# Tuning a minibinder against a Patescibacteria nucleotidyltransferase domain

The starting design was a 64-residue, three-helix minibinder that laid its second and third helices against a mostly helical surface. Its target was a nucleotidyltransferase domain-containing protein from a Patescibacteria bacterium. All structures and outcomes here came from a model's predictions, and none from experiment.

Target sequence: MSEILTKNQLNKLCKKYHINVIYLFGSRAENKATSQSDYDFAVLLDEKVKEKEYGQYQINIISELLILIKTERIDLIILNNKKNPLLLKYNIIKQGKVLYEKNKDERVYLEVDILRRWFDWQYFEEMWGNIYIKQMAKGKIF

Starting binder: MSREEELRRPVERIKERKLGGSPRELLDEFLRLYAKASDEDRKILIDAMEEAVKEFARIKRRRQ

The predicted pose of the binder on its target:
Amino acid sequence: MSEILTKNQLNKLCKKYHINVIYLFGSRAENKATSQSDYDFAVLLDEKVKEKEYGQYQINIISELLILIKTERIDLIILNNKKNPLLLKYNIIKQGKVLYEKNKDERVYLEVDILRRWFDWQYFEEMWGNIYIKQMAKGKIF
Amino acid sequence: MSREEELRRPVERIKERKLGGSPRELLDEFLRLYAKASDEDRKILIDAMEEAVKEFARIKRRRQ
């Protein structure tokens, strides 16, 4: 896979916006992208960034990525947001590619936390039952 | 024992055990392996755990 951002660009972006981890996910991470495919990024911001600031950080990071990559198609997920569906976070870890990590132990801790919640038998049984039935009815199944 | 066989052990333990055992112990073992693994091995571990979960769900449905 060609690098979409240089190491220097990633370091500068991540220091400027207090980013601890960047994932690329979706079709670009799976090498199935076309020229019309979105770039799907997920970022973990440092804990000092407050929840009320997530929206502004998202806008600013997208704006900089649009310039750096020279595309009009970027989606960005702030992983810190508690409202993110757990399935989305799981899929980012499962299929995503790590573009940047400030500290590997912090990234692994994040991933372990998400995986624990995803595979918790009580939560898993509840989630699988509901999602499976709804997706079969819509002709979607994973 | 090969590395892949060790990484797939959670699936084999599910297949060999009655599901009244220790799902939390299996989860804890998976997470310990995940934390120590390379990024390549982490993909194998996730696939194995998904397999284990599917087998667990299949066995639970038969009991219900």

Residues numbered up to 64 below are the binder's, and those from 90 upward are the target's. On helix 2, L27, F30 and L31 covered a stretch of target that included V112, L115 and F119, while Y34 hydrogen-bonded to E111 and D28 paired with R116. From helix 3, M49 and V53 also met F119, I46 and E50 lay against Y90 and K94, and D39 paired with R107. This design served as the first lead.

## P23A+R42M

Predicted binding was essentially unchanged by P23A+R42M. Alanine, like proline, made no lasting target contact. M42 removed a positive charge near the target's K104 and R107 but only grazed the surface, so lost packing on V108 may have offset any relief.

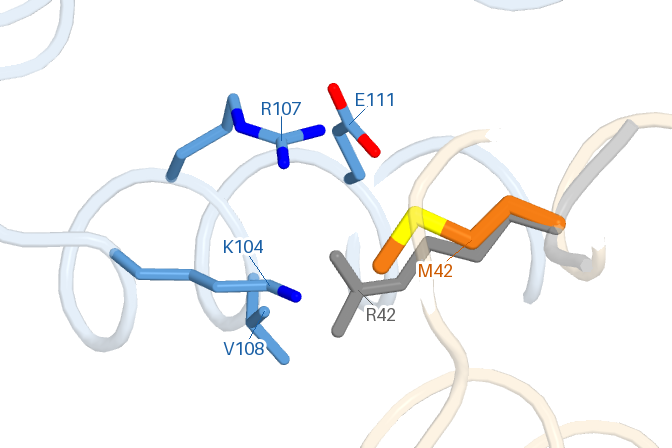
R42M near target K104, R107, V108 and E111, with the old binder overlaid on the new pose (old side chain gray, new orange, target residues blue). Throughout, dashed lines are the polar contacts of just the one model drawn; the text follows the consensus of the predictions, so the two can differ.

## P23F+L27E

P23F+L27E was more likely to bind, by the model, and became the current lead. F23 reached the target's F119 and Y123, aromatic partners that proline had left alone. E27 formed a salt bridge with R116 and a hydrogen bond to the backbone of D120, but sat near that residue's negative charge. Neither replacement was tested alone.

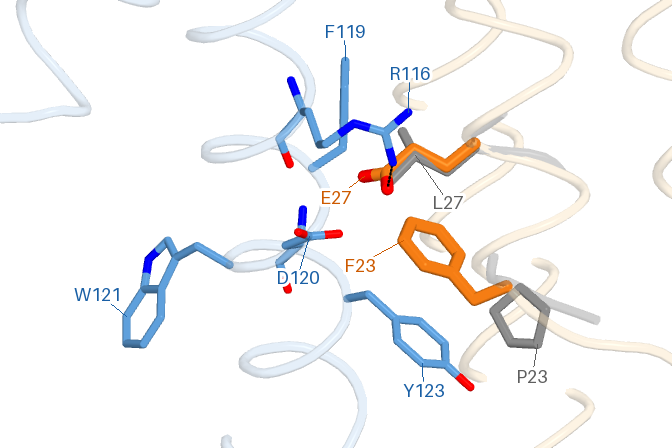
P23F and L27E beside target R116, F119, D120 and Y123.

## D47Y+R61M

D47Y+R61M had a neutral predicted effect and was set aside. Y47 rested on K94, which aspartate had only brushed. M61 gave up arginine's hydrogen bond to the E126 backbone while reaching N130, I131 and K134. The wider footprint brought no evident benefit.

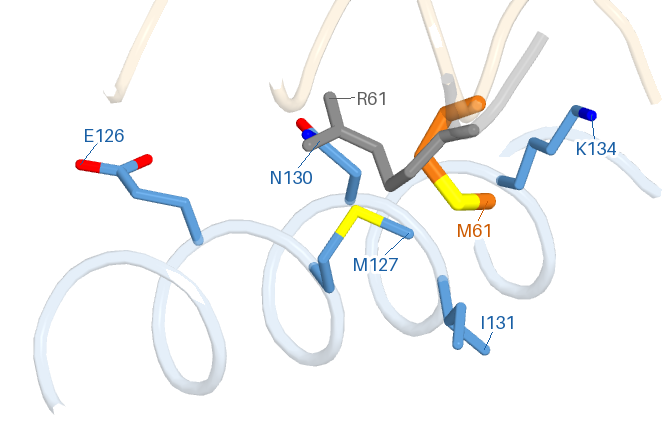
R61M with target E126, M127, N130, I131 and K134.

## L31V+Q64S

The L31V+Q64S mutant was about as likely to bind as the current lead, by the model, and was not kept. The smaller valine still touched V112 and R116, and the binder's last residue had little contact to lose.

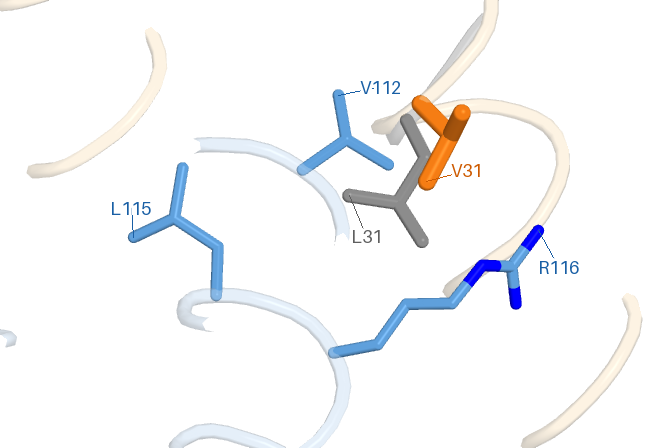
L31V facing target V112, L115 and R116.

## V53I

With V53I, predicted binding was stronger, making this mutant the current lead. Isoleucine met the same target residues as valine: F119, Q122 and Y123. Its extra carbon may have filled the space more snugly, and the binder's E50 also gained a backbone hydrogen bond with Q122.

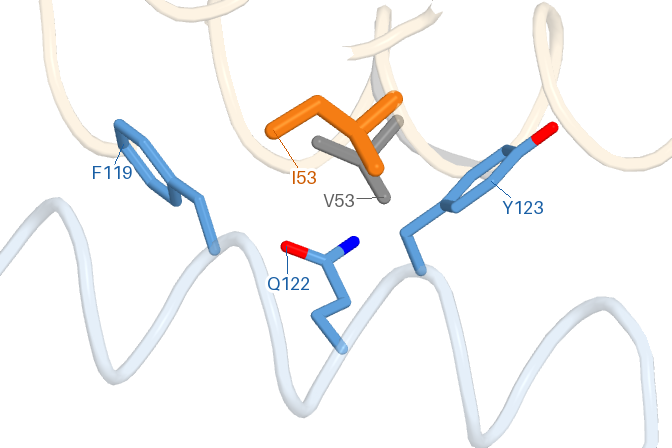
V53I against target F119, Q122 and Y123.

## F23L+M49E

The predicted effect of F23L+M49E was negative. L23 held on to Y123 but lost F119, while E49 put a charge against F119 where methionine had offered a nonpolar surface. Either change could have made a poorer cover for that ring.

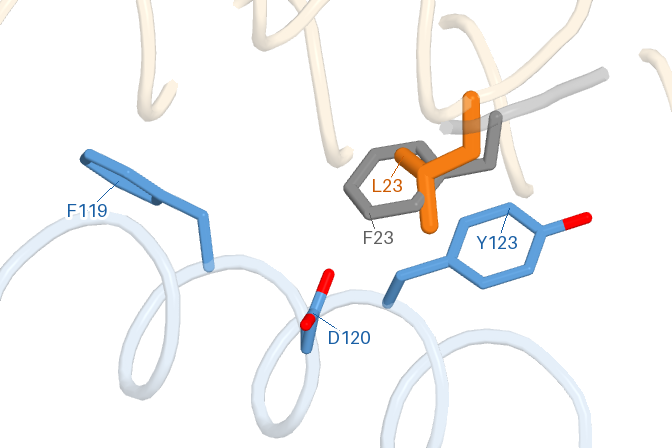
F23L near target F119, D120 and Y123.

## Y34A

Y34A made predicted binding far weaker. Tyrosine had hydrogen-bonded to E111 and nestled against E111, V112 and L115. With only a methyl group left, the binder adopted a different pose, in which A34 touched K104. This suggested that the tyrosine had anchored the original arrangement.

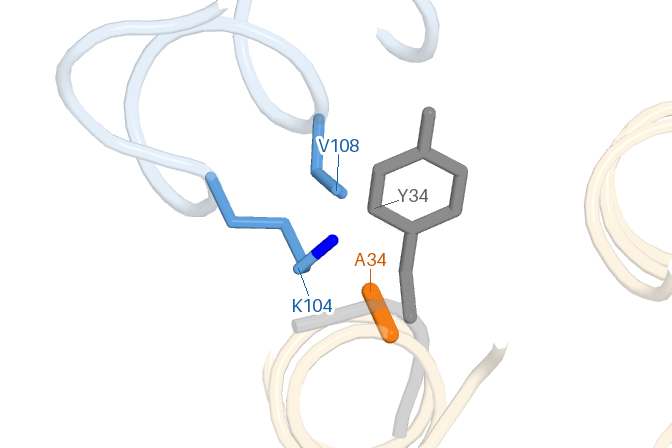
Y34A with target K104 and V108, the old binder overlaid on the new pose.

## L31Y+K54R

By the model, L31Y+K54R was less likely to bind. Y31 gained a hydrogen bond to the R116 backbone but lost leucine's contacts with L115 and F119, and the binder's F23 also slipped off F119. R54 touched E126 just as lysine had, leaving disturbed nonpolar packing as a plausible cause.

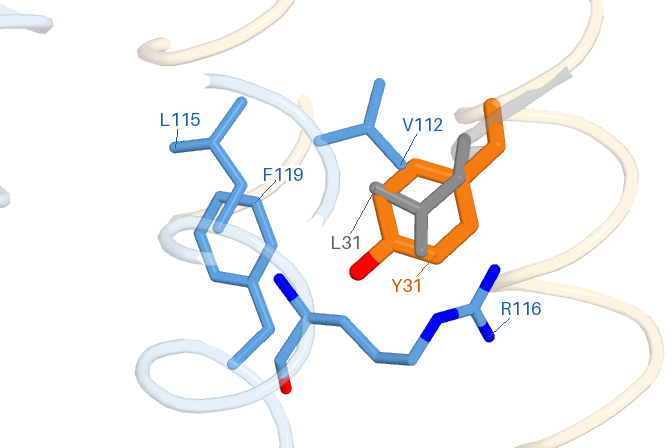
L31Y among target V112, L115, R116 and F119.

## E27D+A35I

Predicted binding weakened with E27D+A35I. The shorter aspartate formed a salt bridge with R116, but lost glutamate's packing on R116 and F119 and its bond to the D120 backbone. Its charge stayed near D120. I35 added a contact with V112, yet the pair was dropped.

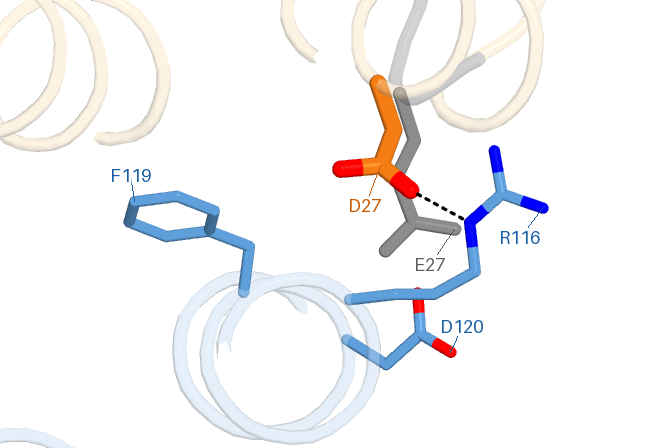
E27D beside target R116, F119 and D120.

## F23V+A57I

F23V+A57I had a negative predicted effect. V23 reached Y123 but not F119, and I57 met only the partners alanine already had: Y123, E126 and M127. The binder's K60 also lost M127. Too little bulk at 23 or too much at 57 might have been responsible.

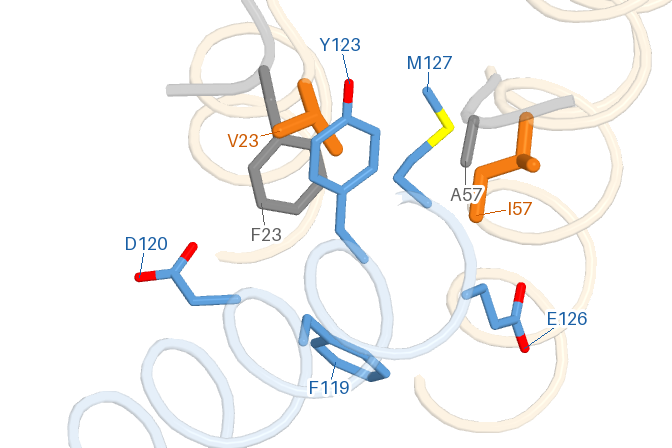
F23V and A57I with target F119, Y123, E126 and M127.

## P10A+E27L

P10A+E27L strengthened predicted binding and took over as the current lead. Restoring leucine kept the packing on R116 and F119 and removed the negative charge beside D120, which probably outweighed a lost hydrogen bond. Position 10 made no lasting target contact, although alanine could have helped by steadying helix 1.

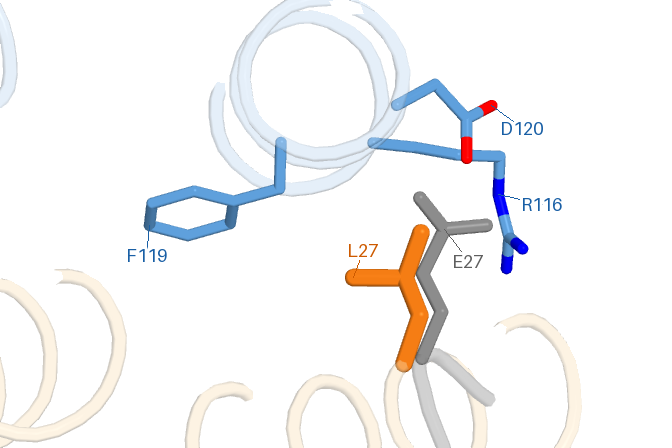
E27L next to target R116, F119 and D120.

## F23I+E50D

F23I+E50D left predicted binding about level, so the current lead stayed. I23 lost F119, and D50 traded glutamate's links to Y90, K94 and Q122 for a hydrogen bond to W118. New contacts elsewhere, including binder I46 on target I93, may have compensated.

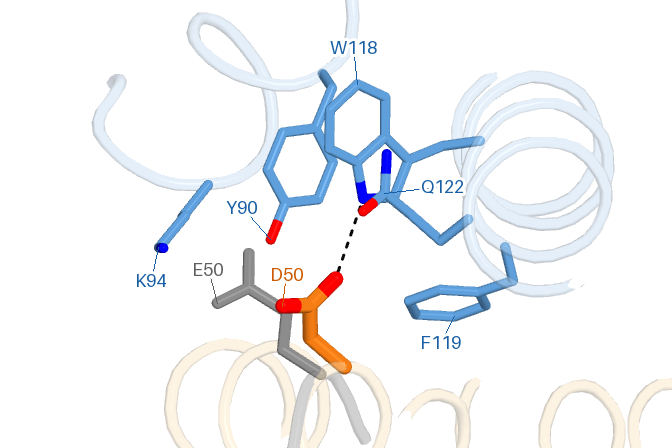
E50D among target Y90, K94, W118 and Q122.

## F23L+R42W

The F23L+R42W mutant was less likely to bind, according to the model. Tryptophan removed the charge near K104 and R107, and leaned on R107 instead of V108. Meanwhile, binder positions 23 and 30 both lost F119, perhaps costing more than the charge removal saved.

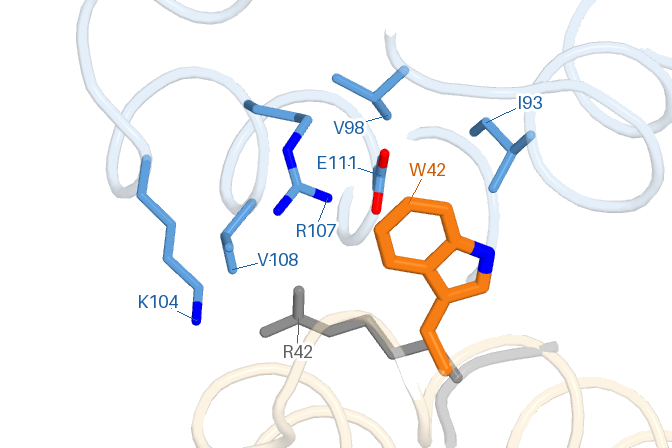
R42W near target K104, R107, V108 and E111.

## F56L

F56L made no real difference to predicted binding and was not adopted. Leucine kept the contact with Y123, suggesting that this spot did not require an aromatic ring.

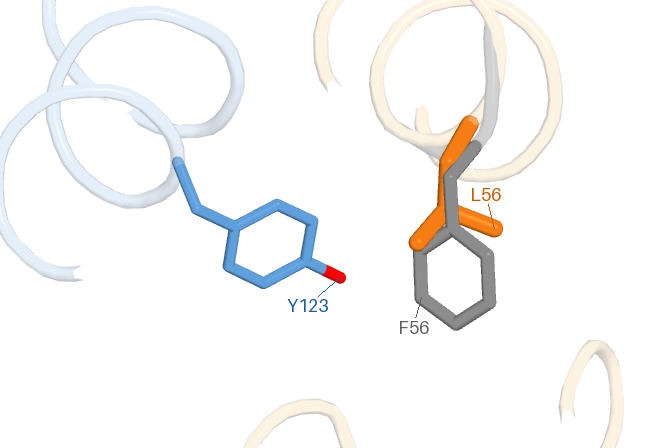
F56L against target Y123.

## I53V

The predicted effect of I53V was neutral, and isoleucine stayed. Both side chains touched F119, Q122 and Y123. The contacts did not explain why isoleucine had helped earlier when undoing it here mattered so little.

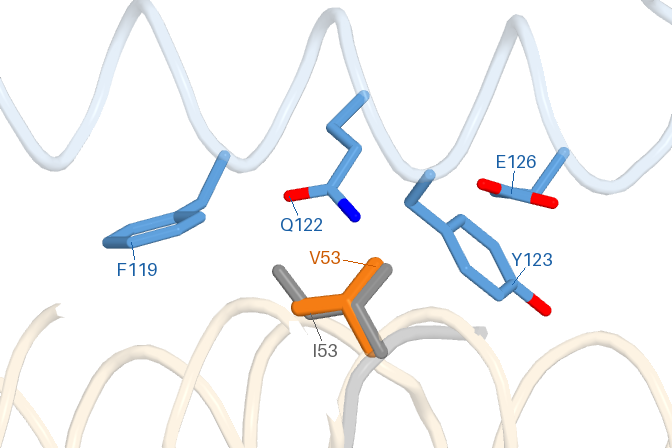
I53V with target F119, Q122, Y123 and E126.

## Y34R

Y34R was far less likely to bind, by the model. Although arginine could in principle pair with E111, the binder shifted pose, and R34 instead bridged to D105 and lay on Y109. A long, charged side chain apparently could not stand in for tyrosine's ring and hydroxyl.

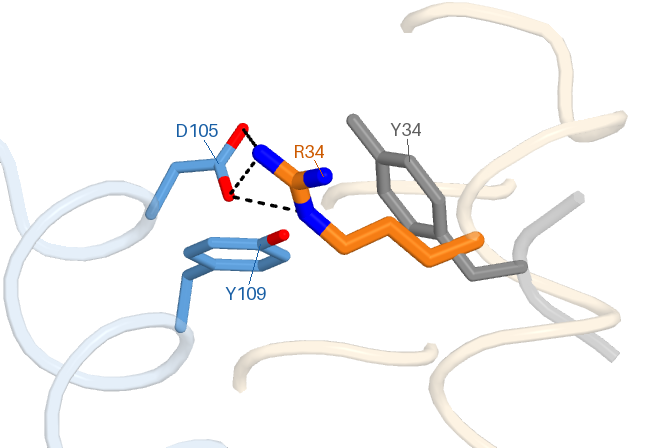
Y34R with target D105 and Y109, the old binder overlaid on the new pose.

## R61L

Predicted binding held steady with R61L, which was not carried forward. Much like methionine before it, leucine kept M127 and exchanged the bond to the E126 backbone for packing on N130 and I131, seemingly an even trade.

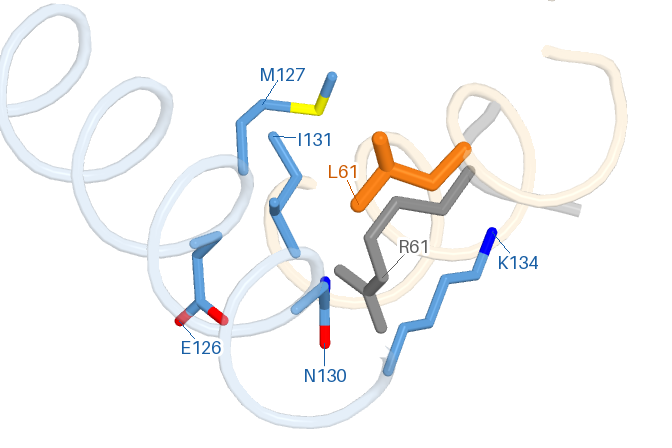
R61L near target E126, M127, N130 and I131.

## L31F

L31F roughly matched the current lead in predicted binding and did not displace it. Phenylalanine retained V112, L115 and R116 and added F119. The site therefore seemed to have room for a ring, so size alone was unlikely to explain the earlier tyrosine mutant.

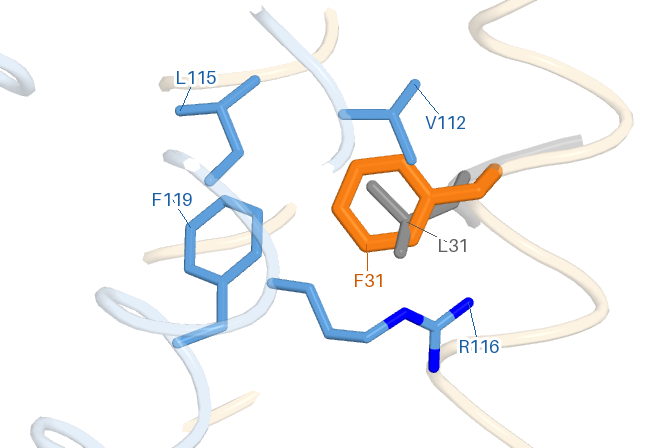
L31F facing target V112, L115, R116 and F119.

## F23Y+D47E

With F23Y+D47E, predicted binding was about the same, and neither replacement was kept. Y23 stayed on Y123 and swapped packing against F119 for a hydrogen bond to its backbone. E47, like aspartate, merely skimmed K94.

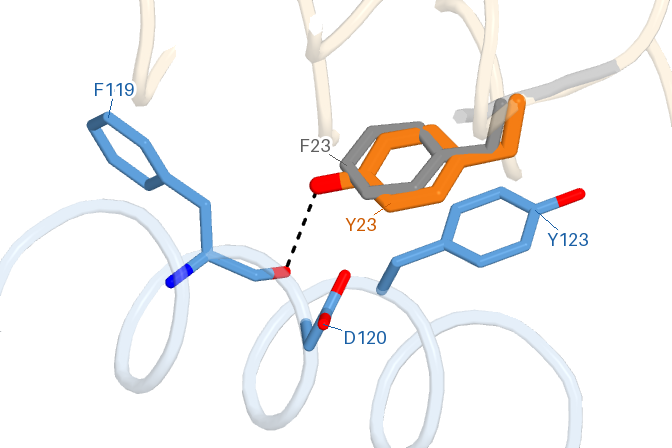
F23Y beside target F119, D120 and Y123.

## The final design: P10A+P23F+V53I

The best design overall came from the P10A+E27L step. With position 27 back to leucine, it differed from the start by P10A, P23F and V53I. Its predicted binding was far stronger than the starting design's, and its interface was modelled with confidence.

Final binder: MSREEELRRAVERIKERKLGGSFRELLDEFLRLYAKASDEDRKILIDAMEEAIKEFARIKRRRQ

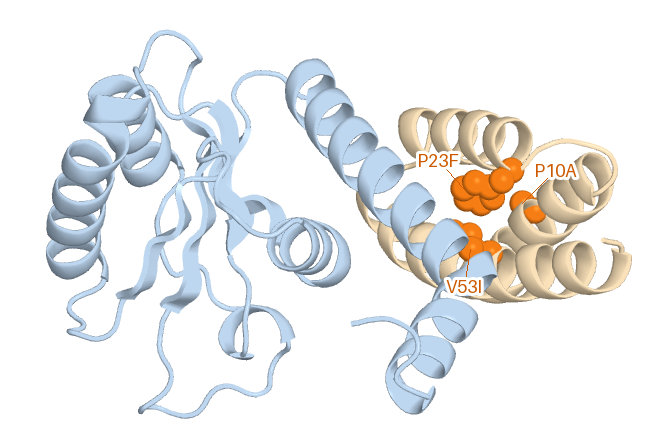
The final complex, with the target pale blue, the binder pale orange and the side chains changed by P10A, P23F and V53I as orange spheres.

## What this target wants from a binder

Most clearly, the predictions favored tyrosine at binder position 34, with a hydrogen bond to the target's E111 and a ring against L115. They also favored a nonpolar cover over the target's F119 and Y123, supplied by F23, L27, F30, M49 and I53. Valine could serve at 53 in the final background. Tyrosine and isoleucine were tolerated at 23, whereas mutants with leucine or valine there fared worse, though every change at 23 came with a second replacement.

Position 31 suited hydrophobic side chains from valine to phenylalanine. Around this core, the acidic D28, D39 and E50 paired with the target's basic residues, but their individual worth went untested. Extra contacts from positions 47 and 61 brought no predicted gain.

The predictions argued strongly against alanine or arginine at 34. More tentatively, because the evidence came from paired replacements, they favored keeping acids away from position 27, beside the target's D120, and from position 49, against F119.